Engineer: The target is a helix-turn-helix type 11 domain-containing protein: MVDPGRETQYTESDVIEVFRDRTDYAEPLTASEVAEQLGCSRRTALNRLHDLQDETDVTSKKVGGRSRVWWIPVRMDG

The starting antibody Fv, numbered sequentially along each chain, is: VH: QVQLVQSGAEVKKPGASVKVSCKAFGYTFTKNYIHWVRQAPGQGLEWVGWIRPGKGKTNYAQKFQGRVTMTRDTSISTAYMELSRLRSDDTAVYYCARSEVVVEIFEIWGQGTMVTVSS VL: DIQMTQSPSSVSASVGDRVTIACRASESIRHHLNWYQQRPGKAPQLLIYAISRLQSGVPSRFSGSGSGTDFTLTINSLQPEDFATYYCQQDLRSPYTFGGGTKLEIK

Modelled complex:
Amino acid sequence: MVDPGRETQYTESDVIEVFRDRTDYAEPLTASEVAEQLGCSRRTALNRLHDLQDETDVTSKKVGGRSRVWWIPVRMDG
Amino acid sequence: QVQLVQSGAEVKKPGASVKVSCKAFGYTFTKNYIHWVRQAPGQGLEWVGWIRPGKGKTNYAQKFQGRVTMTRDTSISTAYMELSRLRSDDTAVYYCARSEVVVEIFEIWGQGTMVTVSS
Amino acid sequence: DIQMTQSPSSVSASVGDRVTIACRASESIRHHLNWYQQRPGKAPQLLIYAISRLQSGVPSRFSGSGSGTDFTLTINSLQPEDFATYYCQQDLRSPYTFGGGTKLEIK
């Protein structure tokens, strides 16, 4: 059973809204940036981001040491 | 290349049901939304709902709740929309469309399926 | 539900003309405004998303502007292939509603 406190207030839809709030949907964000905008822990944001990556087109890449960025892929025509 | 191919035209009587299919090519079917949008003859566009094919989650416009069911078969990359208790004002072209994951922007459309409901 | 109102409902214009089409939302939709083109007998096609961002492959004669509740699609130097119906659409929240359409006809 999940903790009904902060964890139940932060859904996949809330994370999706962080990206939708930008005019460039492909702008990469860190889990910390997502967490800051949502007002939740980095761990909570990261868990939701991984859920989204599994279920949706949300993508991530390791950059600069131990950092990871997340984004909606910009569709590139071949 | 990315495309959506829909099933052929249907003619139905009032009270019947119709099930339209939408087969996806050229991308990972389970990682995008499939929306259904309809257009009555000579009229504008009306959003019906979406399905997320991964886990099969759905969201329907209130107008269609209770009459529409959206499903998918991930083994053949195909989404379905079933509309029941048809009436004459359900006559329309039904489109499926893919949106990118975080936006309901319809960048790829199927060719449309004409559903005619007549006595 | 968010109502989307387009004007005019139709417009006649000549090749080479500049045309503007207006779209108004019943409440602020921020940047969640998209434009589609539908040629007769064809599925709609995305032209512009997030007010002003051109979809890949869309000619630069198309542009979008506006904010909040009032938005404009502009077509500069009309070409024969531009004679079609244009729809705005909000993607802020379901149901994702469309404007009533603007039919662009050859004069």

Analyst: Every binding effect here is a prediction from modeled structures, not a measurement.

Engineer: What is your best estimate for the heavy-chain mutation H:K31G: does it strengthen, weaken or preserve binding?

Analyst: It weakens binding, by this estimate. Glycine removes a long, positive side chain from CDR-H1, but neither design has a reliable pose, so contacts cannot explain the loss.

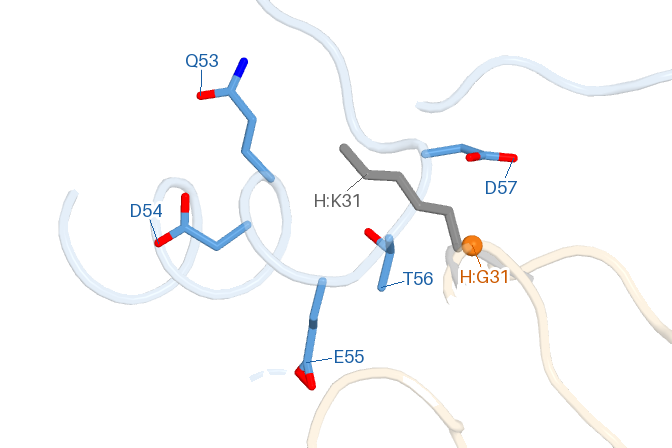
H:K31G with target Q53, D54, E55, T56 and D57, showing the old side chain in gray, the new in orange and target residues in blue. Here and below, any dashes link polar atoms that lie close in one sampled model; the text follows the consensus of the predictions, so the two can differ.

Engineer: Would H:V103K disrupt binding?

Analyst: Yes, predicted binding suffers. A small hydrophobic residue in CDR-H3 becomes long and charged, though with the pose still uncertain, the cause is unclear.

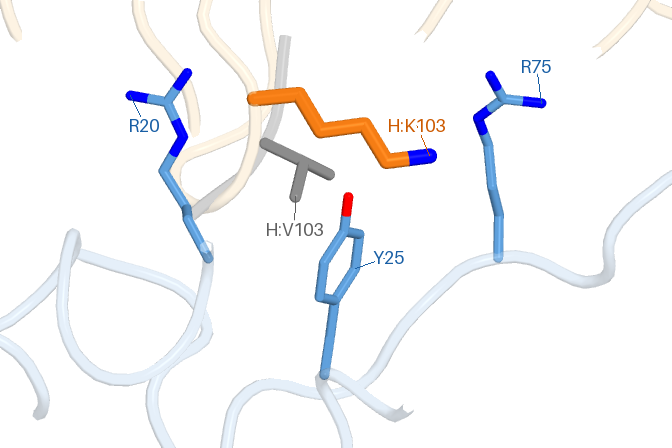
H:V103K with target R20, Y25 and R75.

Engineer: Does L:H31I, in the light chain, make this a weaker binder?

Analyst: No, modeled binding is about the same. Neither histidine nor isoleucine at this CDR-L1 position gives a dependable pose. The starting design remains the running best.

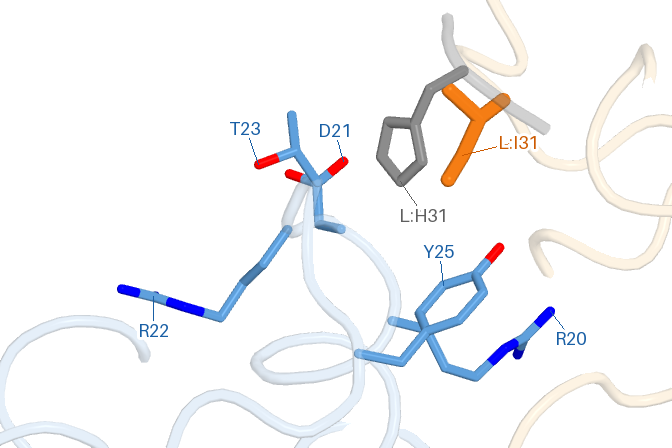
L:H31I with target R20, D21, R22, T23 and Y25.

Engineer: Should H:E107M be considered a gain-of-binding variant?

Analyst: Yes, it is predicted to gain binding. A credible pose emerges, with this CDR-H3 methionine resting against target V74. A hydrophobic side chain plausibly suits that valine better than a charged glutamate does. This variant becomes the running best.

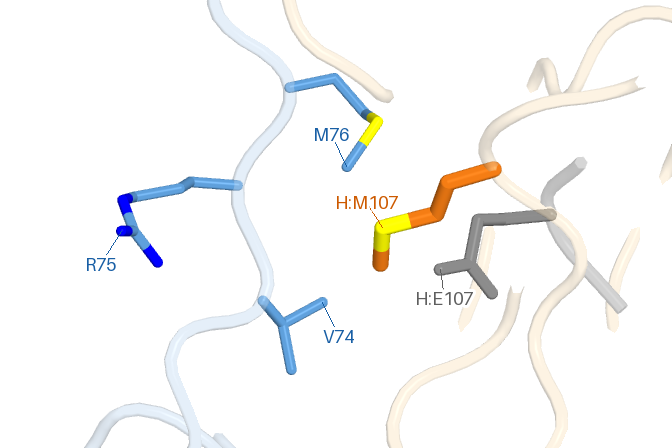
H:E107M with target V74, R75 and M76.

Engineer: If the running best acquires L:D91G, which direction would binding move?

Analyst: Probably nowhere; the prediction stays flat. This CDR-L3 position makes a backbone hydrogen bond to target R20, which survives the loss of the side chain. The aspartate stays.

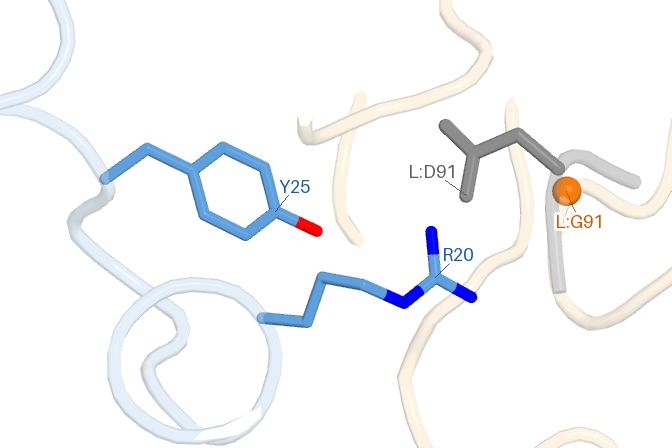
L:D91G with target R20 and Y25.

Engineer: Tell me if L:Y49V compromises binding.

Analyst: Yes, computed binding is compromised. The framework tyrosine lies against target Y25 and V74, whereas valine meets target M76. H:E104 loses its salt bridge to target R20, and H:I105 and H:M107 part from target Y25 and V74, respectively. New contacts from H:K55 to target E55 and H:E100 to target R75 apparently fail to offset this wider disturbance.

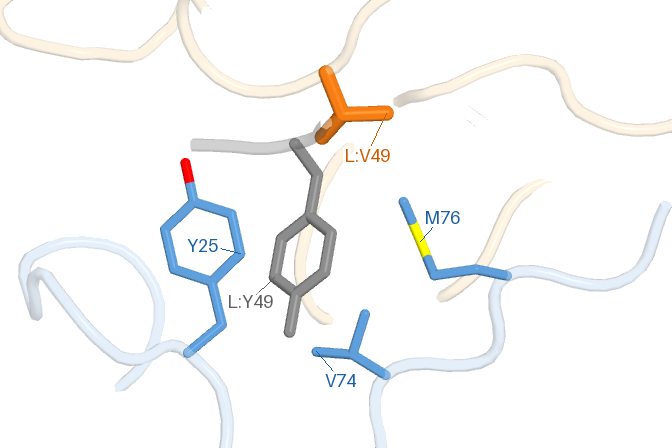
L:Y49V with target Y25, V74 and M76.

Engineer: Would you estimate that H:E104R strengthens, weakens or preserves binding?

Analyst: It roughly preserves it, by this estimate. The CDR-H3 salt bridge to target R20 gives way to neighboring positive charges, and H:I105 leaves target Y25. However, the new arginine packs against R20, and H:E100 against target R75, which may compensate. The mutation is not kept.

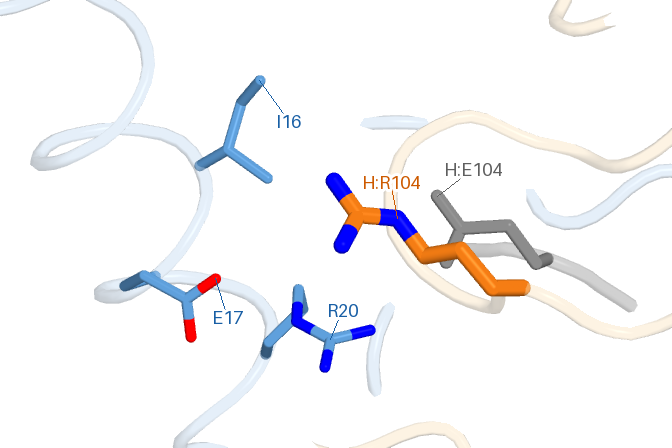
H:E104R with target I16, E17 and R20.

Engineer: Would L:L92D disrupt binding?

Analyst: No, it enhances predicted binding. This CDR-L3 position keeps its backbone hydrogen bond to target R20, while L:D91 gains a salt bridge to that arginine and L:H32 a hydrogen bond to its backbone. L:R30 also comes close to it, so the added negative charge may help settle a cluster of positive ones. The running best now carries L:L92D and H:E107M.

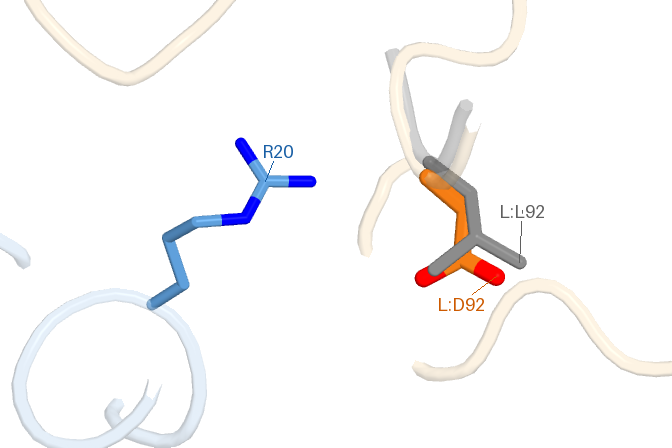
L:L92D with target R20.

Engineer: Does L:A50F make this a weaker binder?

Analyst: Yes, weaker in the model. Both residues contact target Y25 from CDR-L2, but with phenylalanine, H:I105 loses that tyrosine and L:H31 stops packing against target R22. Contact with target I16 also passes from H:V102 to H:V101. The large ring probably crowds a space that alanine fits.

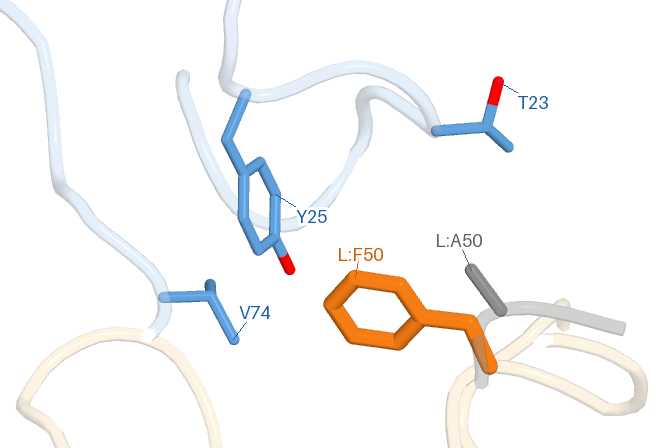
L:A50F with target T23, Y25 and V74.

Engineer: Does L:H31A count as a gain-of-binding variant?

Analyst: No, the predicted loss is large. The histidine hydrogen-bonds to the backbone of target R20 and R22 and nestles against D21, R22, T23 and Y25. With alanine, the binder can no longer be placed reliably, suggesting that histidine anchors it to this loop. The neutral result for L:H31I comes from a design that may have no settled interface to lose.

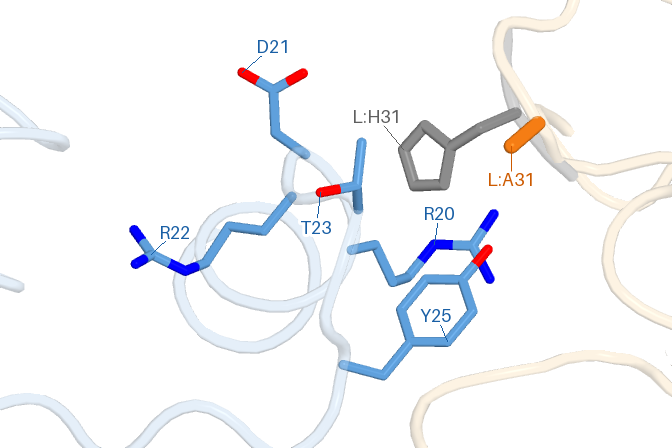
L:H31A with target R20, D21, R22, T23 and Y25.

Engineer: Suppose the running best acquires H:E100S. Which way would binding move?

Analyst: Sharply upward, the prediction says. The CDR-H3 glutamate sits near target D57, another negative charge, while serine hydrogen-bonds to it. L:H31 also gains a hydrogen bond to target Y25, and L:R53 packs against target T23. Replacing repulsion with a polar partner seems to outweigh the salt bridges that H:R52 and H:K55 lose with target E55. The mutation joins the running best.

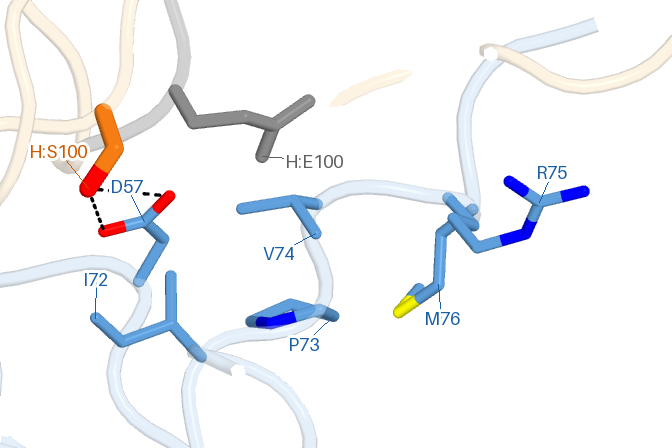
H:E100S with target D57, I72, P73, V74, R75 and M76.

Engineer: Tell me whether H:K57E compromises binding.

Analyst: No, binding is expected to stay intact. Neither residue makes a lasting target contact from this CDR-H2 position, which probably explains why reversing the charge matters little. The lysine stays.

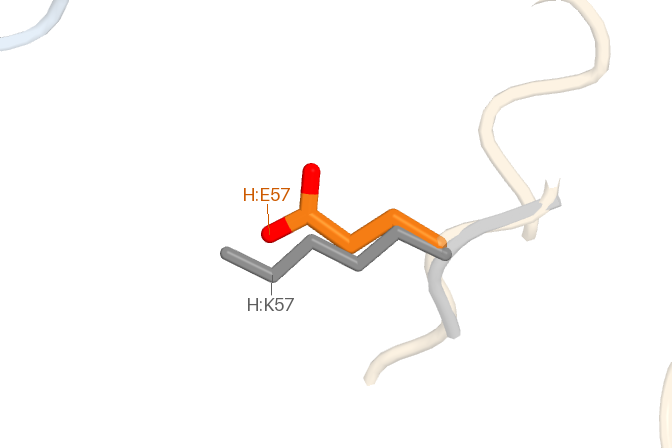
H:K57E, with no target residue close enough to be drawn.

Engineer: What is your estimate for H:E104K: stronger, weaker or preserved binding?

Analyst: Weaker, by this estimate. Lysine replaces the salt bridge to target R20 with a like charge. H:R52 also loses its salt bridge to target E12, and L:R53 its packing against target T23. Lysine lacks the packing that may rescue arginine here, although the two variants arise in different backgrounds.

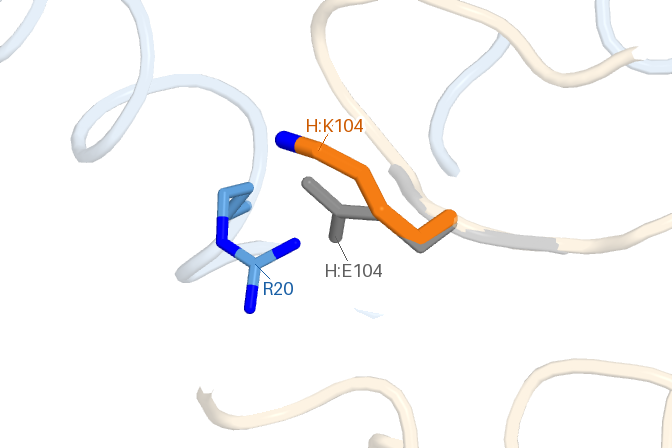
H:E104K with target R20.

Engineer: Would L:Y49L disrupt binding?

Analyst: No, modeled binding looks undisturbed. Leucine gives up target V74 but, unlike valine, still reaches target Y25, suggesting that this is the more important contact. The running best keeps its tyrosine.

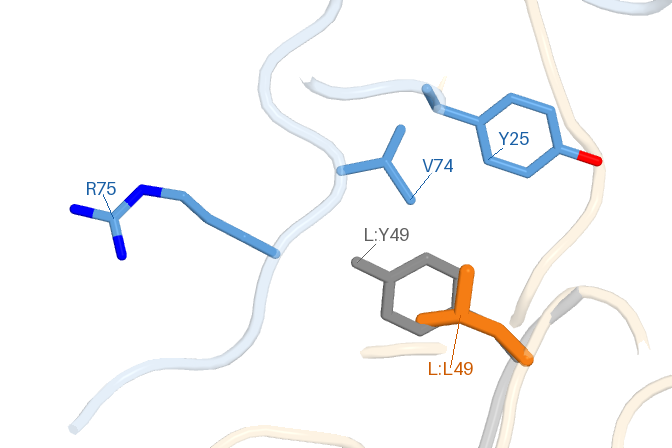
L:Y49L with target Y25, V74 and R75.

Engineer: Does L:S56W make the binder weaker?

Analyst: No, predicted binding is essentially unchanged. The CDR-L2 serine only grazes target R75, and tryptophan leans on target D77. A large ring against a charged side chain may offer little, and it is not carried forward.

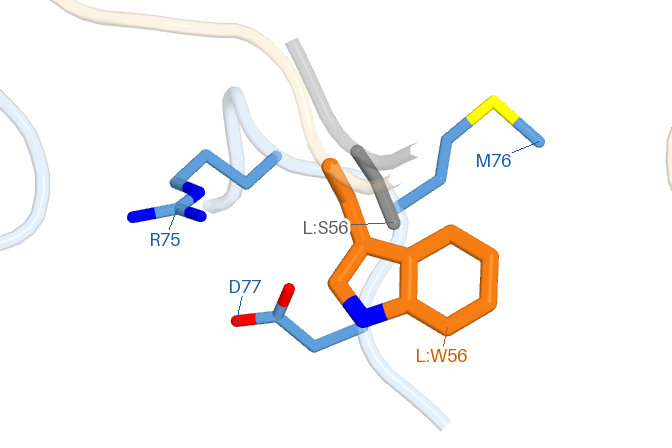
L:S56W with target R75, M76 and D77.

Engineer: Should L:H32L be considered a gain-of-binding variant?

Analyst: No, it loses binding in the model. This CDR-L1 histidine packs against target R20 and hydrogen-bonds to its backbone and to target Y25. Leucine merely brushes both, and H:R52 loses its hydrogen bond to the backbone of target E55. The site appears to need polar groups that leucine cannot supply.

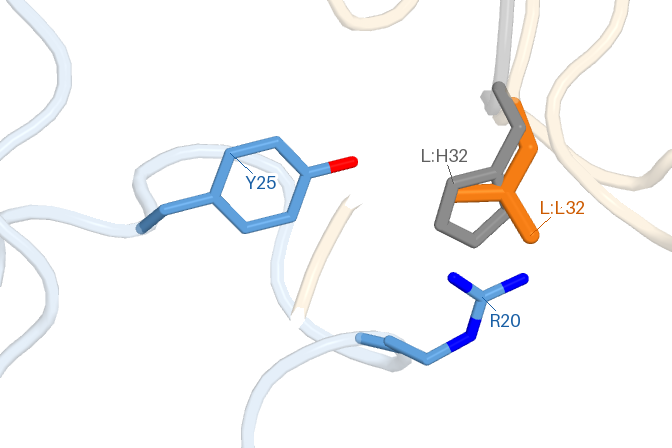
L:H32L with target R20 and Y25.

Engineer: Which design is best overall?

Analyst: The one combining H:E107M, L:L92D and H:E100S: VH: QVQLVQSGAEVKKPGASVKVSCKAFGYTFTKNYIHWVRQAPGQGLEWVGWIRPGKGKTNYAQKFQGRVTMTRDTSISTAYMELSRLRSDDTAVYYCARSSVVVEIFMIWGQGTMVTVSS VL: DIQMTQSPSSVSASVGDRVTIACRASESIRHHLNWYQQRPGKAPQLLIYAISRLQSGVPSRFSGSGSGTDFTLTINSLQPEDFATYYCQQDDRSPYTFGGGTKLEIK

Its predicted binding is far better than that of the starting design, with moderate confidence in the modeled interface.

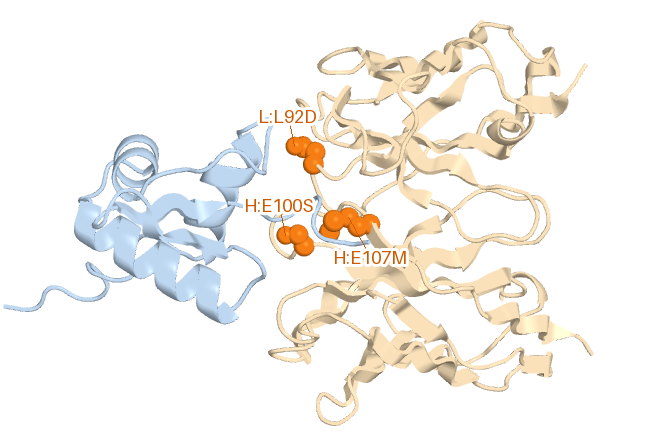
The whole final complex, with the target pale blue, the binder pale orange and the side chains changed by H:E107M, L:L92D and H:E100S as orange spheres.

Engineer: What does this target want from a binder?

Analyst: The predictions favor a polar grip on the target stretch from R20 to Y25. L:H31 and L:H32 hydrogen-bond to its backbone and to Y25, while the acidic H:E104 pairs with R20. Aspartate is favored at L:92, apparently through its effect on neighboring contacts.

They also favor hydrophobic side chains of fitting size around target Y25 and V74: methionine at H:107, tyrosine or leucine at L:49, and a small alanine at L:50, supported by H:V103 and H:I105. Facing target D57, they prefer a small, neutral hydrogen-bonding residue such as H:S100. Nearby, H:K31 contacts target Q53, T56 and D57 in the final model and is worth keeping.

The changes to avoid, by these predictions, are a negative charge at H:100, lysine at H:103 or H:104, glycine at H:31, a bulky ring at L:50, a side chain as short as valine at L:49, and nonpolar replacements for the two CDR-L1 histidines once they engage the target.